# A nanobody against an archaeal nucleotidyl transferase domain

The surface this nanobody covers has a helix rich in aromatic and aliphatic side chains, a neighbouring strand, and a rim of loops and charged residues. It belongs to a polymerase nucleotidyl transferase domain-containing protein from a Candidatus Woesearchaeota archaeon. Every structure and binding outcome here comes from prediction, with nothing measured at the bench.

Target sequence: MDRKRIREVKGCLEKGFLRFVETIKKRFDAKVLLFGSRAKGECFEFSDYDVIVISNKFHGIPWHKRISDIVKYWRLNKDLHVLPYTKKEFEKKKTMRTIVQVAAKEGFYL

Starting nanobody: QVQLQESGGGLVQPGGSLRLSCAASGSSGRAYIMGWYRQVPGKERELVATIWSNGYEIFADSARGRFTISRGNAKNTVYLQMNNLKPEDTAVYYCWSFFMSRGSDDTWGQGTQVTVSS

A model of the two together, with the target as the first chain:
């Protein structure tokens, strides 16, 4: 991974967002994949945060409950777009023409 | 208090199409997510499709390629266009919305019956 890209992407991330990510990683034993403009280092003042949360703790949990469980930790005055998948679901979606495929190609693991 | 008004269900032959509509009222803001679930008697509700405030669209595998989801011109309105309907699509379809607020809670519609039968 390019050190210049790492520095550019991290420069787009607010401290509050990084705290949110650490909370999610611990609470859900999760990996967090950042995608969208911030993952490309193309961040504007109003840019959204786009993340995939990958956790096997989501197994058997309806998709809408996964969303509510995650977003209750969100505190920033920015839009968050979260796609919560198990590892198996993520790997399957990654092979299809989906937002997940794009995120897997262009995203940045946090 | 957010309320969802659904419409567009009905009886259709296999291969036919239906368009479901849902409008949210009682909110001062834009819905974070709106979408559709469906339920067959004796089974849990399952996701069909959602659309996010930024336009992201998420589909269940069973709906991809046959269904489309869109936002309407009116604030907090969502449509589900269902094409090439099959008997296994027979279910009650529920509009679902999620608003980012204190105590972030989802809201469900009363449901509209879709029946695909020859």
């Amino acid at each position: 991974m390019d050190r210049k890209r790492i520095r550019e992407v991290k420069g787009c991330l607010e401290k509050g967002f990084l705290r949110f990510v650490e909370t999610i990683k611990k609470r859900f034993d999760a990996k967090v994949l950042l995608f969208g403009s911030r993952a490309k280092g193309e961040c504007f003042e109003f840019s959204d945060y786009d993340v995939i949360v990958i956790s096997n703790k989501f197994h058997g949990i309806p998709w809408h409950k996964r969303i509510s469980d995650i977003v209750k930790y969100w505190r920033l005055n920015k839009d968050l777009h979260v796609l919560p998948y198990t590892k198996k679901e993520f790997e399957k979606k990654k092979t299809m023409r989906t937002i997940v495929q794009v995120a897997a190609k262009e995203g940045f693991y946090l | 208090q957010v309320q969802l008004q659904e419409s567009g269900g009905g009886l259709v032959q296999p291969g036919g199409s239906l368009r479901l509509s849902c409008a949210a009222s009682g909110s001062s803001g834009r819905a974070y997510i709106m979408g559709w679930y469906r339920q067959v008697p004796g089974k849990e509700r399952e996701l069909v499709a959602t659309i996010w405030s930024n336009g992201y669209e998420i589909f269940a595998d069973s709906a991809r390629g046959r269904f489309t989801i869109s936002r309407g011109n009116a604030k907090n309105t969502v449509y589900l266009q269902m094409n090439n309907l099959k008997p296994e699509d027979t279910a009650v379809y529920y509009c679902w919305s999620f608003f980012m607020s204190r105590g972030s809670d989802d809201t469900w519609g009363q449901g509209t019956q879709v029946t695909v039968s020859s």

Residues are numbered sequentially along each chain, without an antibody numbering scheme. At the start, the binder's CDR2 lies over the target's strand residues H81 to L83, with CDR1 alongside. CDR3 and part of the framework meet the helix running through the target's W63, H64, I67 and V71. Each variant adds a mutation to the best design so far, and only improvements are carried forward.

1. The first variant is S53N, in CDR2, where the serine only grazes the target's H81. The mutation is predicted to help binding, and it is kept. The asparagine hydrogen-bonds to both D79 and H81 of the target, probably because its longer amide side chain reaches polar partners that serine cannot.

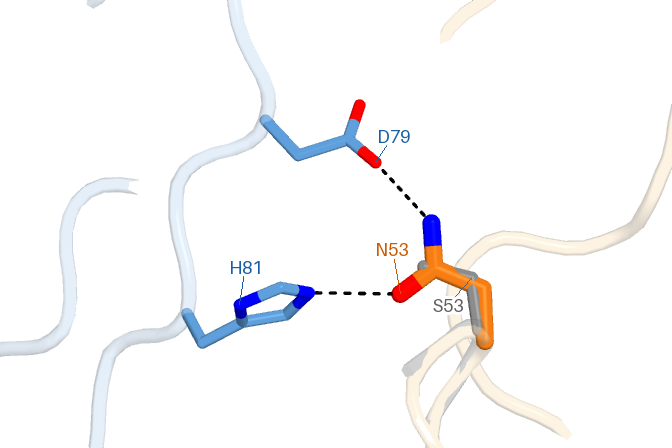
S53N beside the target's D79 and H81, with the old side chain in gray, the new one in orange and target residues in blue. Only one of the repeated predictions is pictured each time, with dashes for its possible hydrogen bonds; the text follows the consensus of the predictions, so the two can differ.

2. Next door, N54S shortens an asparagine that rests against the target's H81 and hydrogen-bonds to it. Relative to the best design so far, the predicted interaction is much weaker. Serine keeps a hydrogen bond to H81 but leans on the target's D79 instead. Farther off, the binder's I33 and W52 lose contact with the target's I67 and L83, suggesting that N54 helps seat the whole binder.

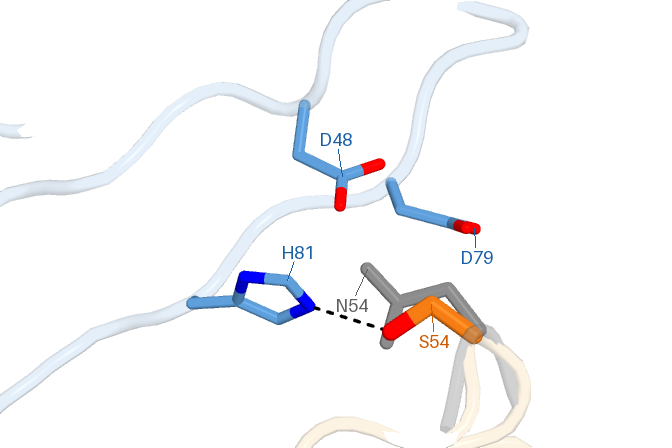
N54S near the target's D48, D79 and H81, with the old binder laid onto the new pose.

3. Consider N54Y, which puts an aromatic ring in place of the same asparagine against the target's H81. It is expected to worsen binding sharply. The variant has no reliably predicted placement, so its contacts cannot be read, though the ring may be too bulky for this polar spot.

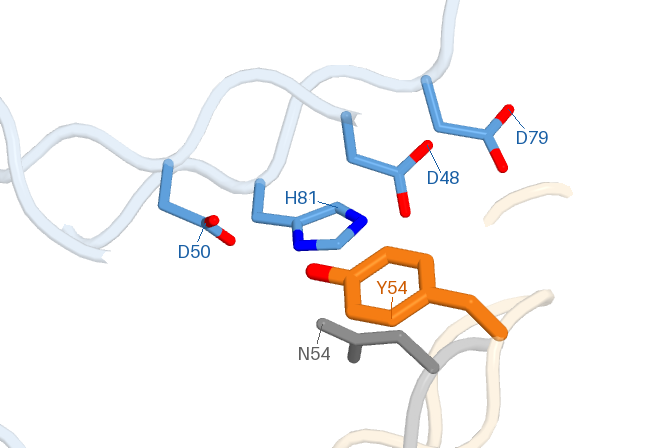
N54Y with the target's D48, D50, D79 and H81.

4. I58Y replaces a CDR2 isoleucine that sits against the target's W63 and L83. After this mutation, the binder likely binds far more loosely. Tyrosine keeps W63 but trades L83 for the target's Y85, while the binder's W52 and Y56 lose packing against the target's I67 and H81. Despite some gains elsewhere, the larger ring seems to disturb how CDR2 fits.

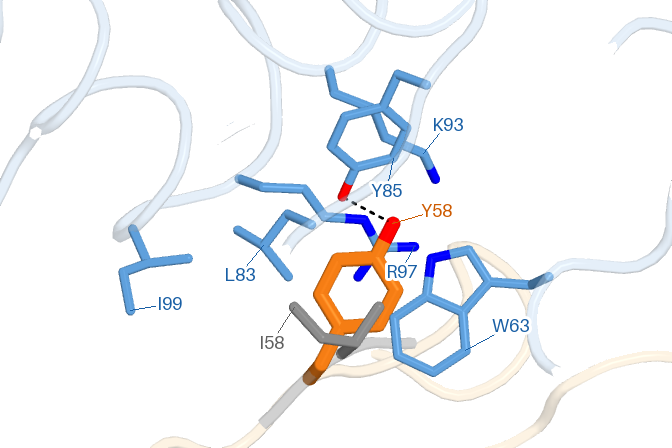
I58Y among the target's W63, L83 and Y85.

5. Y56V removes a CDR2 ring that nestles among the target's F35, D50, H81 and I99 and hydrogen-bonds to D50. The modelled interface is much less stable. Valine makes no consistent contact with the target, presumably because it is too short to span the space the ring fills.

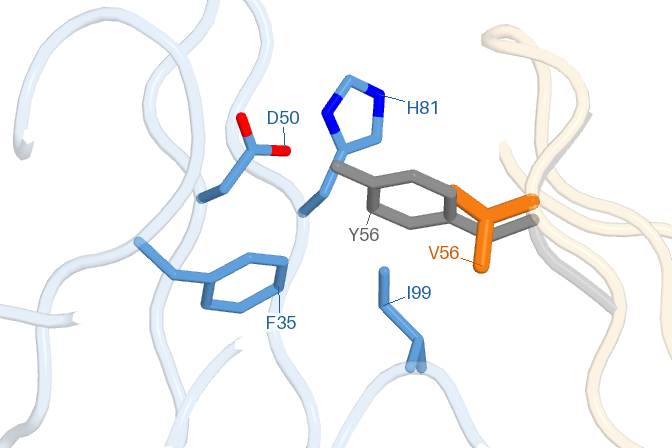
Y56V with the target's F35, D50, H81 and I99.

6. W52Y changes the CDR2 tryptophan lying across the target's I67, H81, V82 and L83. With it in place, predicted binding is much stronger, and this becomes the best design so far. Tyrosine gives up I67, keeps the strand contacts and adds a hydrogen bond to the backbone of V82. A smaller ring with a hydroxyl plausibly suits the strand's exposed edge. Elsewhere, the binder's Y32 gains contacts with the target's H81 and V82, and its F98 with I67, while its N53 lets go of D79. Those same gains accompany I58Y, so the new bond from Y52 is the likelier explanation.

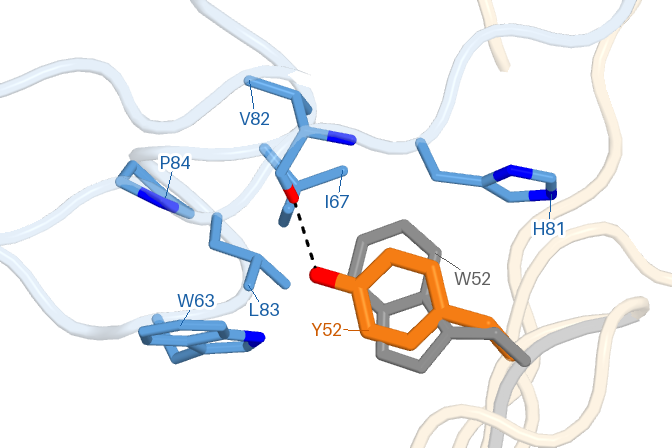
W52Y beside the target's I67, H81, V82 and L83.

7. Y56F takes the hydroxyl off the tyrosine that contacts the target's F35, H81 and I99 and hydrogen-bonds to D50. The mutation is predicted to neither help nor hurt binding, so tyrosine stays. Phenylalanine keeps all the same neighbours without the hydrogen bond, which suggests that the ring does most of the work.

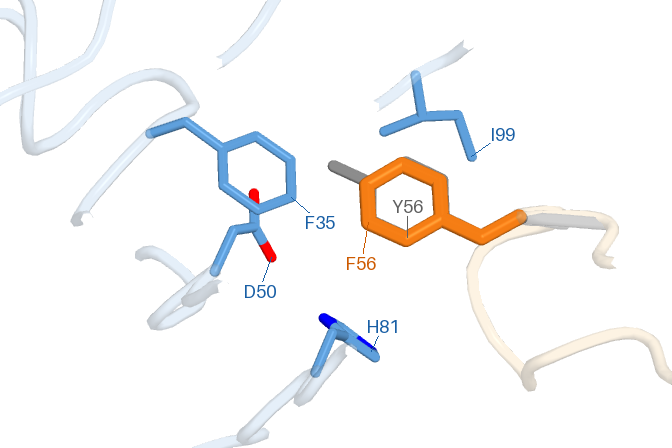
Y56F among the target's F35, D50, H81 and I99.

8. Y52D puts a short acidic side chain where tyrosine covers the target's H81 to L83 and bonds to the V82 backbone. The computed interaction is much weaker, and the binder's position becomes uncertain. Aspartate probably leaves the strand uncovered and brings a charge into greasy surroundings.

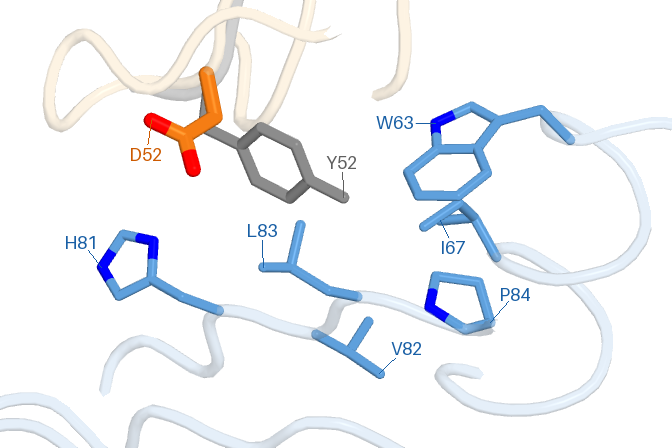
Y52D with the target's H81, V82 and L83.

9. F59Y adds a hydroxyl to a CDR2 phenylalanine that only brushes the target's K93. In the prediction, this tends to leave binding alone, and it is not kept. Tyrosine is just as peripheral, so its hydroxyl apparently has little to engage.

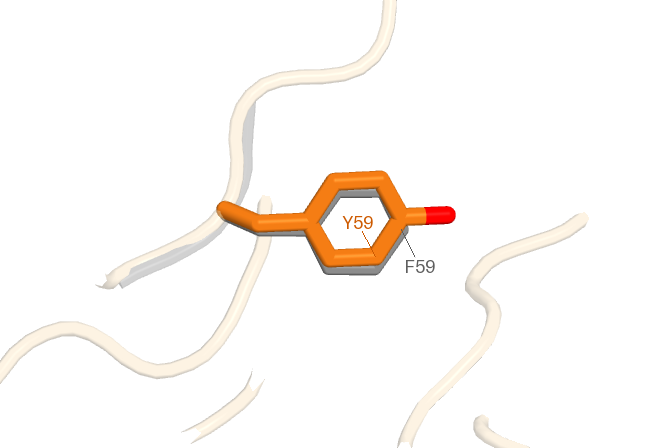
F59Y, with no target residue close enough to be drawn.

10. Y56N offers a small amide in place of the ring that sits among the target's F35, D50, H81 and I99. The resulting binder likely binds much more loosely. Asparagine only skims the target's L83 and I99, and the binder's F98 loses the target's I67. Together with the valine and phenylalanine variants, this points to a need for a broad ring more than a polar group.

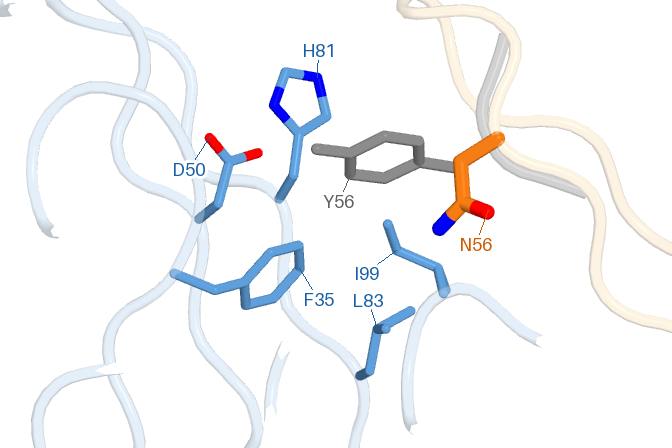
Y56N with the target's F35, D50, H81, L83 and I99.

11. N54T swaps the asparagine that contacts and hydrogen-bonds to the target's H81 for a branched alcohol. The predicted interface is far less stable. Threonine makes only glancing contact with the target's D48 and H81, the binder's Y32 loses H81 and V82, and its Y52 loses L83. Since serine, tyrosine and threonine all fare poorly, asparagine's particular shape and amide seem to matter.

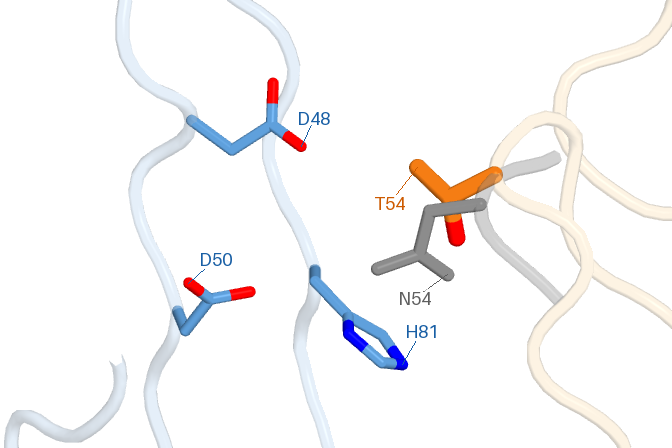
N54T near the target's D48, D50 and H81.

12. T50K lengthens a CDR2 threonine that lies at the edge of contact with the target's W63. With lysine in place, predicted binding is much weaker than for the best design so far. No dependable pose emerges. Perhaps a long, charged side chain has no room here, so a light contact need not mean spare space.

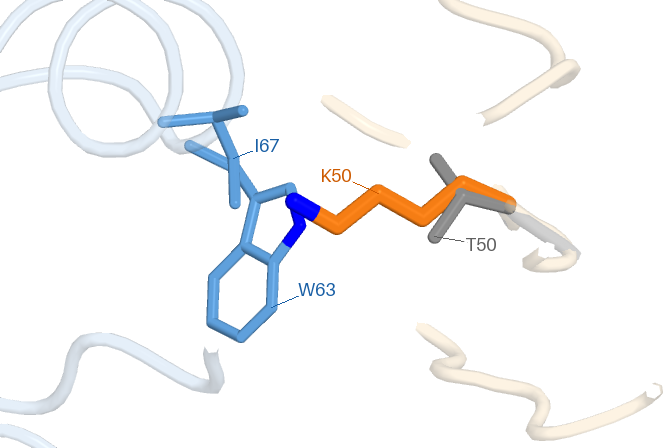
T50K near the target's W63 and I67, with the variant laid onto the earlier design's pose.

13. Y52R tries a long, basic side chain in place of the tyrosine that lies along the target's H81 to L83 and bonds to the V82 backbone. It is predicted to hurt binding badly, again leaving the binder without a settled placement. With both charges disfavoured, this site appears to prefer a neutral ring.

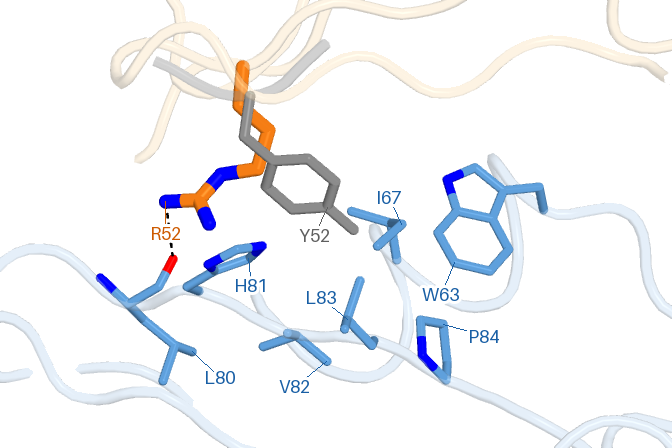
Y52R with the target's I67, H81, V82 and L83.

14. In CDR1, Y32M replaces a tyrosine that rests on the target's L80 and H81 and hydrogen-bonds to the backbone of L80 and V82. The modelled interaction is neither stronger nor weaker, so tyrosine remains. Methionine only brushes L80 and H81, while the binder's N53 regains its bond to the target's D79. The contacts do not fully explain why so much can be lost so cheaply.

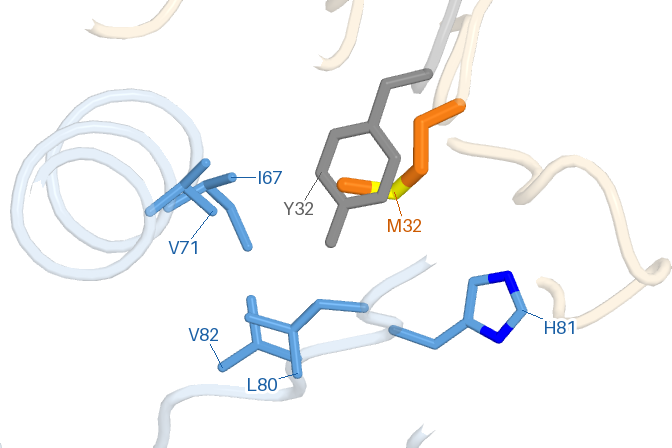
Y32M beside the target's L80, H81 and V82.

15. Consider D106Y, in CDR3, where the aspartate hardly reaches the target's H64. It is expected to leave binding about as it is, and is not carried forward. Tyrosine does settle against H64 and S68 on the target's helix, but this extra contact may be too exposed to add much.

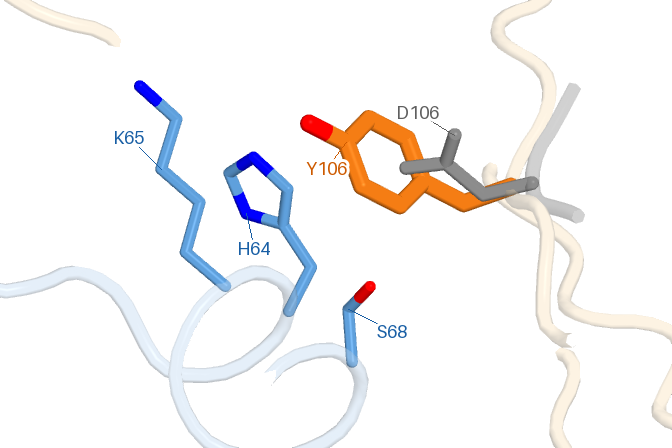
D106Y near the target's H64, K65 and S68.

16. Y32P puts proline in place of the CDR1 tyrosine that contacts the target's L80 and H81 and bonds to the strand backbone. The binder now likely binds far more loosely. Proline touches the target's D79, and despite a few gains elsewhere, the binder's Y56, F98 and M100 lose packing with the target's H81, I67 and W74, respectively. Because methionine is tolerated, the cause is more plausibly proline's constraint on the loop than the missing hydrogen bonds.

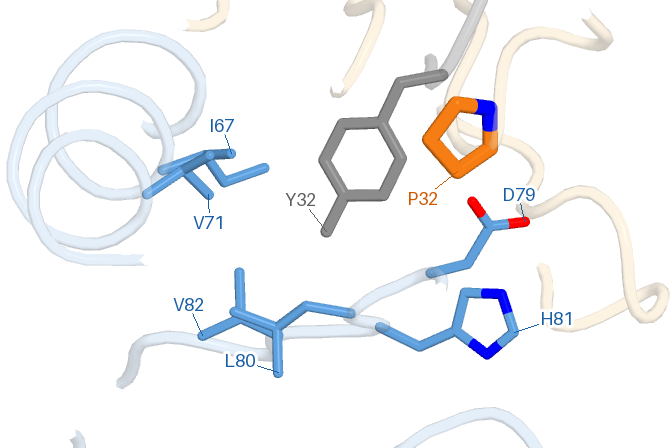
Y32P with the target's D79, L80, H81 and V82.

The best design overall carries S53N and W52Y. It is predicted to bind much better than the starting nanobody, and its interface is modelled with confidence.

Final nanobody: QVQLQESGGGLVQPGGSLRLSCAASGSSGRAYIMGWYRQVPGKERELVATIYNNGYEIFADSARGRFTISRGNAKNTVYLQMNNLKPEDTAVYYCWSFFMSRGSDDTWGQGTQVTVSS

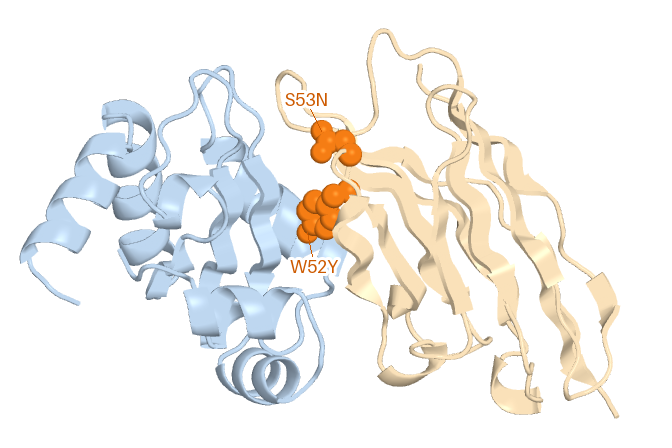
The final complex, with the target in pale blue, the binder in pale orange and the side chains that differ from the start as orange spheres.

On this target, the predictions favour a closely fitted CDR2 over the strand from H81 to L83. Binder position 52 does best with tyrosine, which covers the strand and hydrogen-bonds to its backbone. Asparagines at 53 and 54 suit the target's H81. Position 56 needs an aromatic ring among the target's F35, D50, H81 and I99, with the hydroxyl optional, and position 58 prefers isoleucine to tyrosine against the target's W63 and L83.

Around that core, the binder's I33, Y37, L47, W96, F98, M100 and W108 cover the target's helix, and its D61 forms salt bridges with the target's K92 and K93. None of these binder residues is varied, so their importance is untested. Tyrosine at 59 or 106 and methionine at 32 are tolerated without predicted gain. The predictions argue against a charge at 52, lysine at 50, small side chains at 56, proline at 32, and each replacement tried for N54.